# Exploring a minibinder for a MarR family regulator

The target, a MarR family DNA-binding transcriptional regulator from Bacillota: MDINLIMKELHAMQQSYATLFSVVNKVQTRGDEYLEILTSRQHMALIAIAHLPIESTTLINIAKKLGTTKQTANKLITSLVKKGYVKTVPSKIDKRSINMEITPEGKKALIACSEKSTYFLADMFHNFTTDEIEMFWRLLQKLYRFDGEEQDGFEEKANLEVDEHVLINDQEKILAEFSRRRYGGME

The starting minibinder, 68 residues long: SEVEERVKEILKDAGDDTKKGLINLFKLLADPKLTEEEIKIIVNAIIEYAEDNGEGEVAERAKKIHLF

Modelled complex:
Amino acid sequence: MDINLIMKELHAMQQSYATLFSVVNKVQTRGDEYLEILTSRQHMALIAIAHLPIESTTLINIAKKLGTTKQTANKLITSLVKKGYVKTVPSKIDKRSINMEITPEGKKALIACSEKSTYFLADMFHNFTTDEIEMFWRLLQKLYRFDGEEQDGFEEKANLEVDEHVLINDQEKILAEFSRRRYGGME
Amino acid sequence: SEVEERVKEILKDAGDDTKKGLINLFKLLADPKLTEEEIKIIVNAIIEYAEDNGEGEVAERAKKIHLF
């Protein structure tokens, strides 16, 4: 009886591990379909830049924020530079260091993709309760920190400057569409 | 308007339970048949009700729902 419980727990750990890989790939692939102009990885790279301190938007810090390698982050950043969404700027603190900055066109792309990702999130979590979403977030944070690394999450306020008048006009339609996707058909 | 009356009914039914009122306004916003004007009425009600009743973070989030 007790050994069977241990084996069920190990099975759940193995299933969680394997399923995590599949979920990440599925979320990114389906997210790409919603975003259109950026891949899910490119969109997250822009978000990572926006959520890092201004003089700390180095390739290493971006890779760390994304939970990936410096090489993978470099490929993402290079693609964003080619699209004109990101530019490199020498650090004011250390001239040998390079910071990444989001261009005005990059900000427009980020905002457009963030609208689409909001709809994707509403669809993906439609059948989740609020408590399940909150528990899922806490469990992901606990898993990320399994080896003692403290950096995780995107709770910091983004370093974006966006015209408030444009945001307000778009917000009404975005909020309504989100609500329809998240709460539509309930009861 | 009909939507304005529905908003008033929702807020009256919620009484002092501000979060209940906000949740039900969001559910009203989920109606696919709403016109653009009706959407504006409900969204403005959400923001004003949240601001007036100590849920200022909800009001700010509603203005920027699509930003991380």

The site centres on a target helix that presents Q171, E172, L175, A176, S179 and Y183. At the start, the binder meets it with F26, L29 and A30 from helix 2 and I39, K40 and V43 from helix 3, while its C-terminal loop reaches toward target I47, E115 and L167. All structures and binding effects here are computed, not measured.

## Round 1: I39K and H66R

Q: Compared with the running best, here the starting design, does the I39K and H66R version bind better?

A: No, predicted binding declines sharply. Binder I39 in helix 3 rests against target E172 and A176, and loop residue H66 against target E115 and I174. The variant cannot be placed reliably on the target. Both substitutions put positive charge near acidic residues, but may also spoil nonpolar contact. Neither is kept.

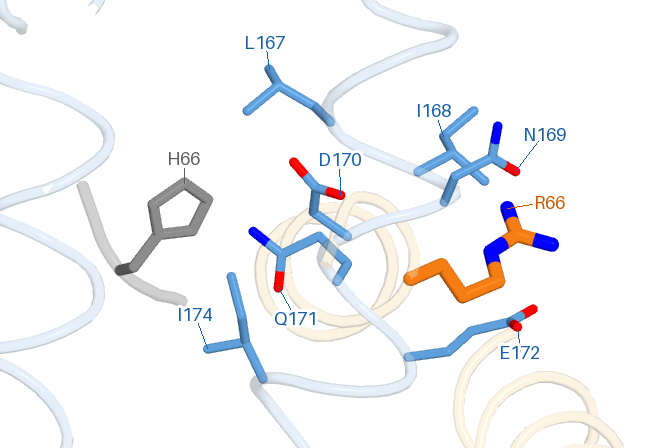
H66R laid onto the earlier design's pose, with the old side chain gray, the new one orange and target residues, including L167, Q171 and I174, blue. Only one of the repeated predictions is pictured each time, with dashes for its possible hydrogen bonds; the text goes by what most predictions agree on, which may be fewer bonds.

## Round 2: A30L and K63R

Q: How do A30L and K63R affect the binder's recognition of the target?

A: Recognition is predicted to suffer. Binder A30 in helix 2 nestles against target S179 and Y183, while K63 in helix 4 makes a backbone hydrogen bond to target Q171. No dependable arrangement emerges for the variant. Leucine may be too bulky for alanine's place, though the arginine could also be responsible. The starting design stays.

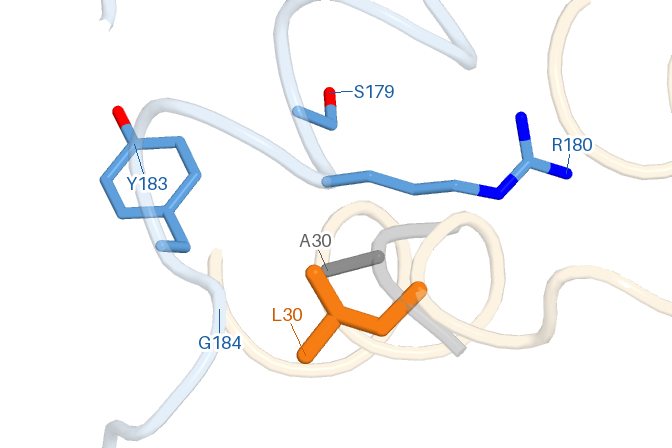
A30L beside target S179, R180, Y183 and G184.

## Round 3: E36V and H66Y

Q: How would you characterise the effect of E36V and H66Y?

A: Favourable: computed binding improves. In binder helix 3, V36 gives up glutamate's salt bridge to target K173 and finds no lasting partner. In the loop, Y66 trades histidine's contacts with target E115 and I174 for I111, S114, V162 and L167, plus a backbone hydrogen bond to S114. Binder I65 also reaches target T118. The larger ring plausibly suits this mostly nonpolar patch, though neither substitution is tested alone. Both carry forward.

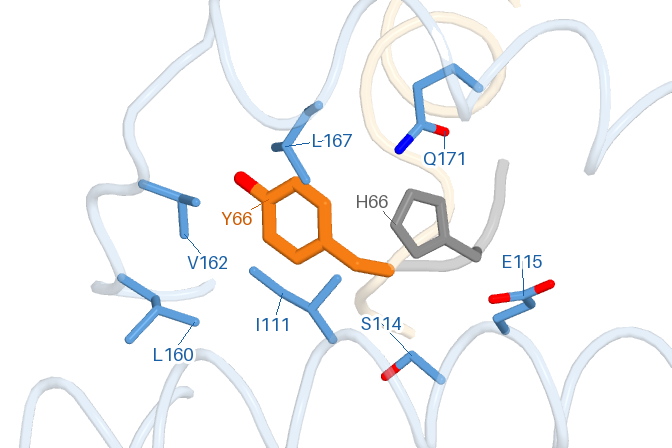
H66Y among target I111, S114, V162 and L167.

## Round 4: F26L and I39R

Q: Does the F26L and I39R version improve on the running best?

A: No, modelled binding declines. In binder helix 2, L26 keeps the contact with target Y183 and the backbone hydrogen bond to S179 but loses L175. In helix 3, R39 keeps target A176 but loses E172, forming no salt bridge. Thinner coverage of the target helix may outweigh a new backbone hydrogen bond from binder L67 to target H51 and contact between binder F68 and target H43. The pair is dropped.

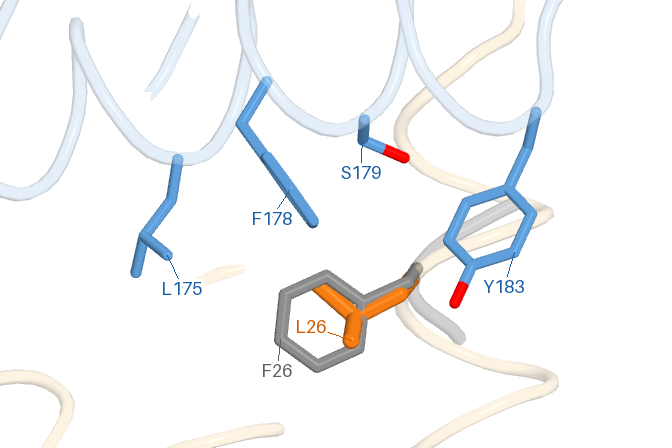
F26L with target L175, F178, S179 and Y183.

## Round 5: A62L and I65P

Q: Could you help me understand what A62L and I65P do to recognition?

A: Predicted recognition improves. In binder helix 4, A62 only grazes target Q171 and L175, whereas the longer L62 settles against L175. Loop position 65 leaves target T118, I174 and L175 for I111, V162 and L167, and its backbone hydrogen bond to target Q171 passes to binder K64. Binder Y66 gains target I174 but gives up I111, L167 and its bond to S114. Proline's rigid ring may reshape the loop while leucine fills a gap. Both join the running best.

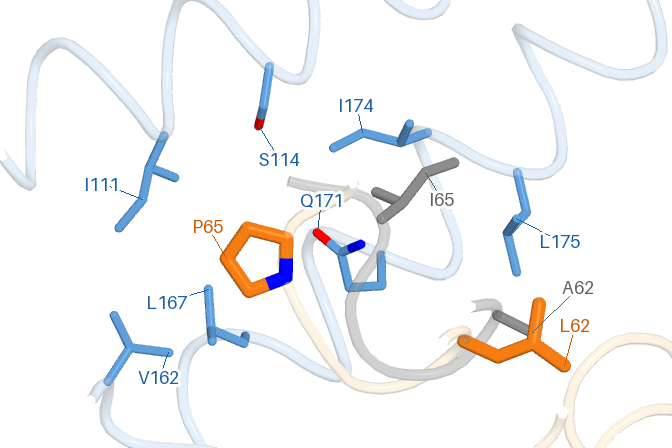
I65P and A62L near target I111, V162, L167 and L175.

## Round 6: A30Q and I47P

Q: What is the effect of binder substitutions A30Q and I47P?

A: Strongly unfavourable: predicted binding suffers badly. Where alanine touches target S179 and Y183, Q30 contacts R180 and Y183 and forms hydrogen bonds with S179 and G184. Yet the binder shifts: its Y66 gains nonpolar contacts, while I39, K64 and P65 lose target E172, Q171 and I111 respectively. Binder position 47 has no persistent target contact either way, but proline could distort helix 3. Neither is retained.

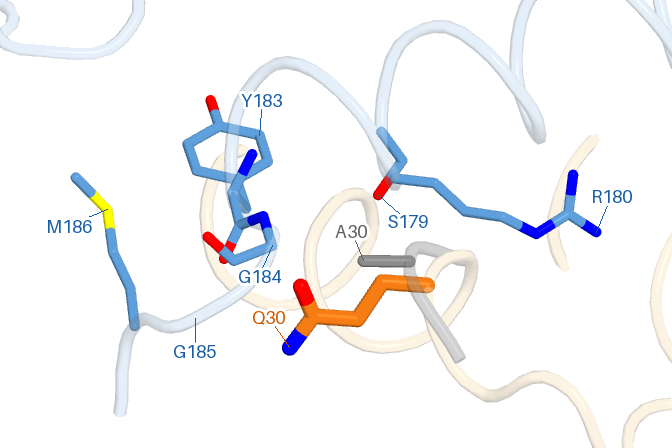
A30Q beside target S179, R180, Y183 and G184.

## Round 7: L29S and A30V

Q: Is binding with L29S and A30V better than in the running best?

A: No, it is expected to be far weaker. These neighbours in binder helix 2 cover target L175, A176, S179 and Y183, and the variant has no trustworthy placement. Serine probably removes useful hydrophobic surface, while branched valine may crowd position 30. Both are discarded.

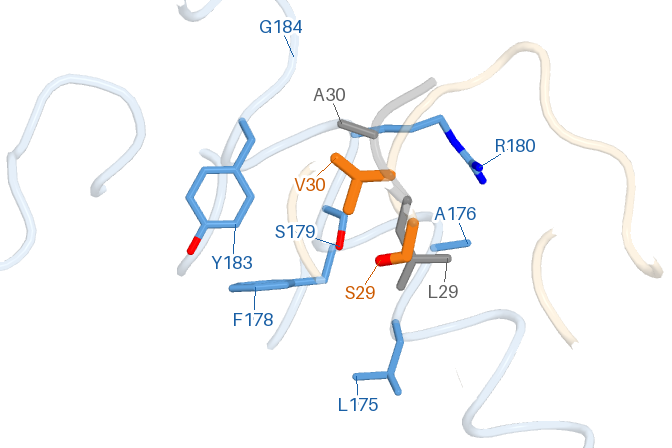
A30V and L29S laid onto the earlier design's pose, near target L175, A176, S179 and Y183.

## Round 8: A30V and K40M

Q: What happens to recognition with A30V and K40M?

A: Modelled recognition suffers greatly. Binder V30 keeps target Y183 but exchanges S179 for G184, while M40 in helix 3 lies against target E172 as lysine does. Binder F26 loses target L175, and P65 loses target I111. Extra bulk at 30 may disturb the fit, and methionine removes a positive charge beside a glutamate. The running best stands.

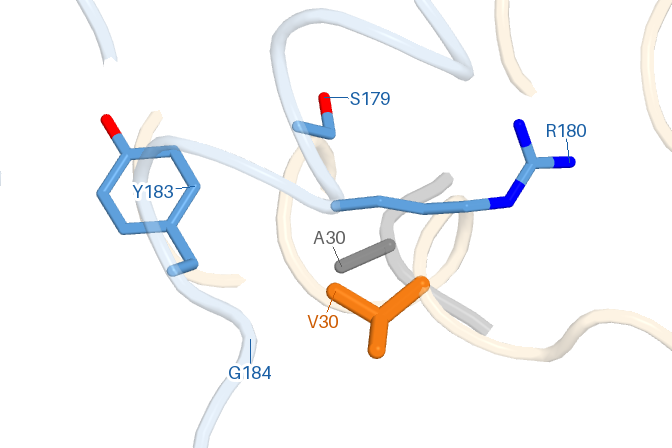
A30V with target S179, R180, Y183 and G184.

## Round 9: L29V and F68T

Q: How would you describe the effect of L29V and F68T?

A: Very unfavourable: computed binding falls steeply. Binder L29 sits on target L175 and A176, and the terminal F68 on target H43 and I47. The variant's position is too uncertain to read contacts from. Both substitutions shorten hydrophobic side chains, so lost reach is a reasonable guess. Neither carries forward.

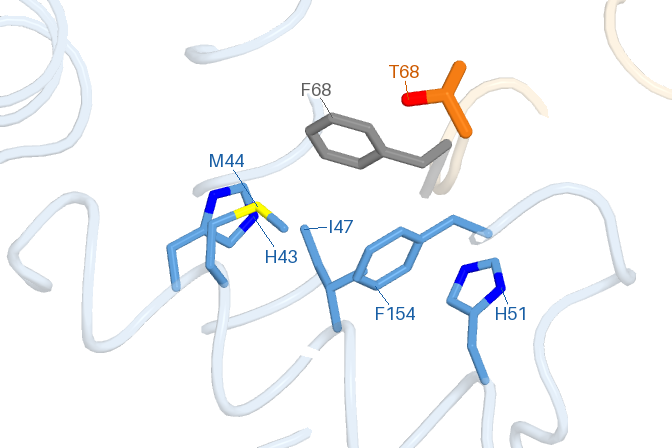
F68T near target H43, I47, H51 and F154.

## Round 10: P32Y and K40Y

Q: Could you tell me whether P32Y and K40Y improve binding over the running best?

A: No, predicted binding declines. Binder loop residue P32 only brushes target R180, and Y32 makes fuller contact. Binder Y40 still meets target E172, but F26 loses target L175. That loss, or giving up proline's rigidity and lysine's charge, may cost more than the new contact returns. The pair is set aside.

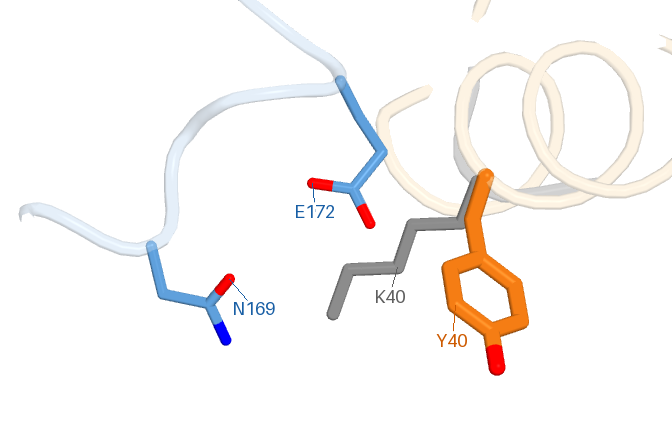
K40Y beside target N169 and E172.

## Round 11: K40I and F68T

Q: How does recognition respond to K40I and F68T?

A: It is predicted to suffer severely. Binder I40 stays against target E172, but T68 merely skims target I47 and H51, where phenylalanine rests on H43 and I47. Binder L62, K64 and P65 also lose target L175, Q171 and I111 respectively. The terminal ring may help hold that whole segment, although K40I could contribute. Neither is kept.

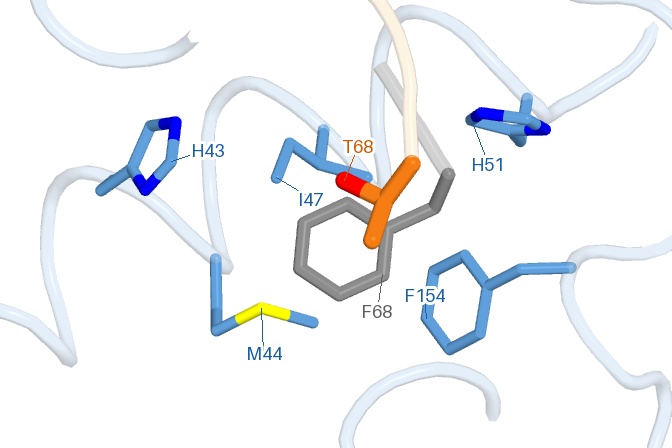
F68T with target H43, M44, I47 and H51.

## Round 12: K64M and F68N

Q: What effect do K64M and F68N have on binding?

A: An unfavourable one: modelled binding suffers. In the binder's terminal loop, M64 loses the backbone hydrogen bond to target Q171. Binder N68 hydrogen-bonds to the backbone of target A158 but abandons H43 and I47. This polar link seems a poor replacement for aromatic contact, though either substitution may be responsible. The running best is unchanged.

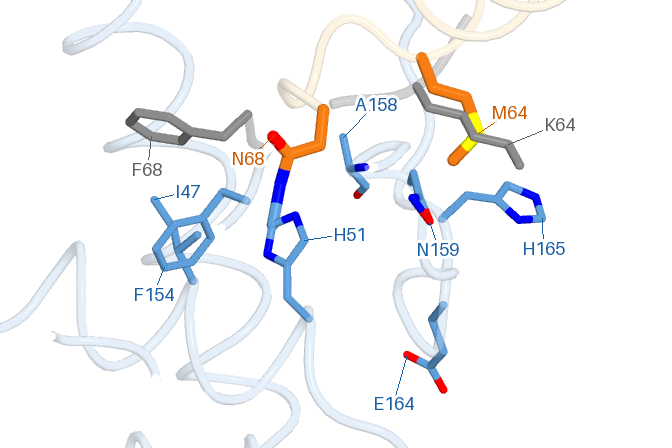
F68N and K64M with target I47, H51, A158 and E164.

## Round 13: P32A and P65M

Q: Against the running best, does the P32A and P65M version bind better?

A: No, computed binding declines sharply. Binder P32 hardly reaches target R180, whereas P65 lies among target I111, V162 and L167. The variant yields no reliable bound arrangement. Replacing both prolines may leave their loops too flexible, even though methionine is nonpolar. Both prolines stay.

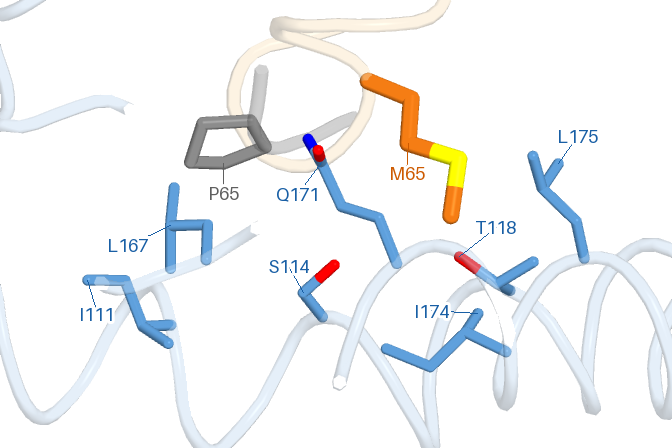
P65M near target I111, S114, L167 and I174.

## Round 14: K64S

Q: How does K64S alone change recognition?

A: Predicted recognition improves. Binder S64 keeps the loop's backbone hydrogen bond to target Q171, which does not need lysine's long side chain. The changes appear elsewhere: binder I23 gains target T130, F26 gains target F178, and Y66 exchanges target I174 for L110. A small polar residue may let the binder seat more comfortably. K64S enters the running best.

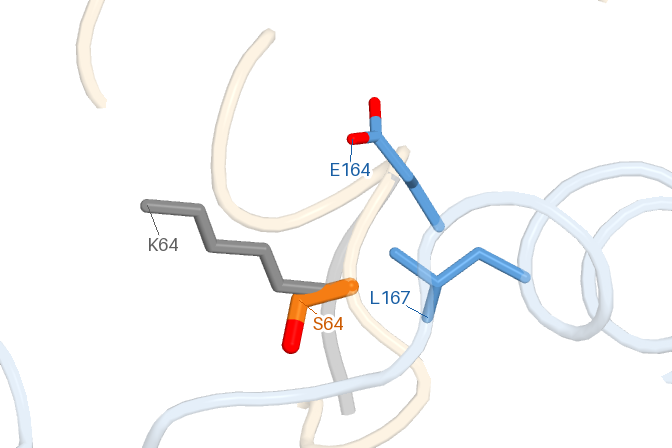
K64S beside target E164 and L167.

## Round 15: L29F

Q: How would you characterise the effect of L29F?

A: Strongly unfavourable: expected binding drops greatly. Binder L29 in helix 2 fits against target L175, A176 and S179, and with phenylalanine no convincing placement is found. The ring is probably too large or rigid for this spot. Serine and valine also fare badly here, albeit with companion substitutions, suggesting that shape matters alongside hydrophobicity. Leucine stays.

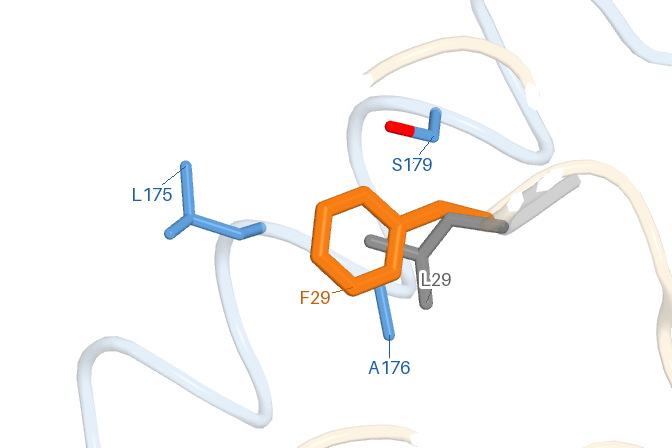
L29F with target L175, A176 and S179.

## Round 16: K19R and L22F

Q: Do K19R and L22F improve binding relative to the running best?

A: Yes, predicted binding improves. In binder helix 2, R19 keeps lysine's contact with target T130 and salt bridge to D131, but loses the bridge to E134. Neither residue at binder position 22 steadily touches the target, and binder I23 loses target Y183. These contacts do not explain the gain. Both substitutions are kept.

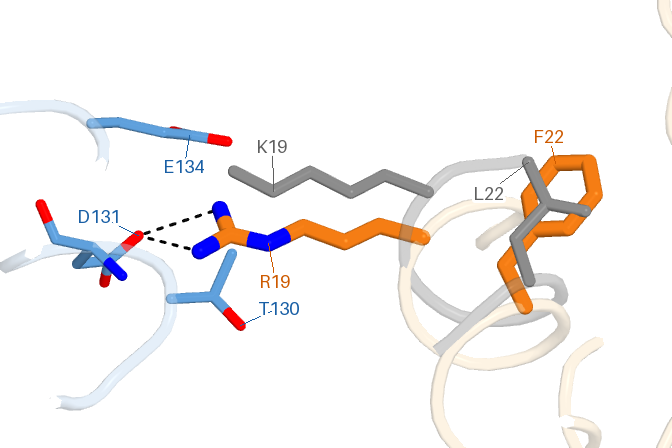
K19R and L22F with target T130, D131 and E134.

## What the predictions favour

The overall best design carries K19R, L22F, E36V, A62L, K64S, I65P and H66Y. It is predicted to bind far better than the start, with a confidently modelled interface.

Its sequence: SEVEERVKEILKDAGDDTRKGFINLFKLLADPKLTVEEIKIIVNAIIEYAEDNGEGEVAERLKSPYLF

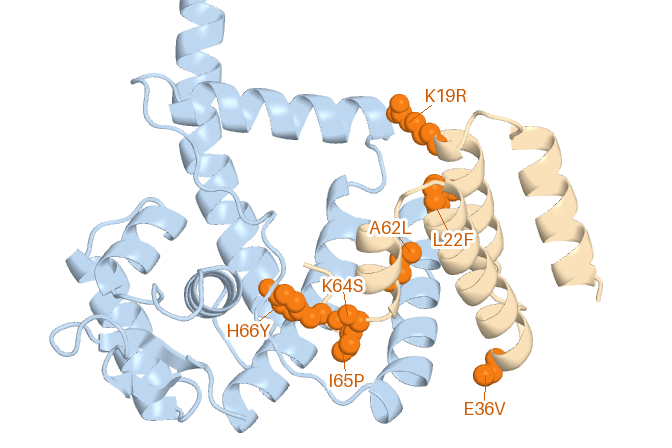
The whole final complex, with the target pale blue, the binder pale orange and side chains that differ from the start as orange spheres.

The predictions favour a closely fitted, mostly nonpolar face against the target helix from Q171 to Y183. On the binder, that means aromatic F26, leucine at 29, small A30, and aliphatic I39, V43 and L62. Positive side chains persist at binder 19 and 40, beside target D131 and E172.

In the binder's terminal loop, they favour small S64, with its backbone bond to target Q171, and rigid P65 against target I111, V162 and L167. Aromatic rings complete the interface, Y66 ending up against target H51, L110, A158 and L160, and F68 against target I47, H51 and F154.

They disfavour resizing binder L29, enlarging A30, putting charge at 39, replacing K40 with uncharged side chains, adding proline within helix 3, and removing the rings at 26, 65 or 68. Of these cautions, only the one against L29F rests on an isolated substitution; the others are inferred from pairs.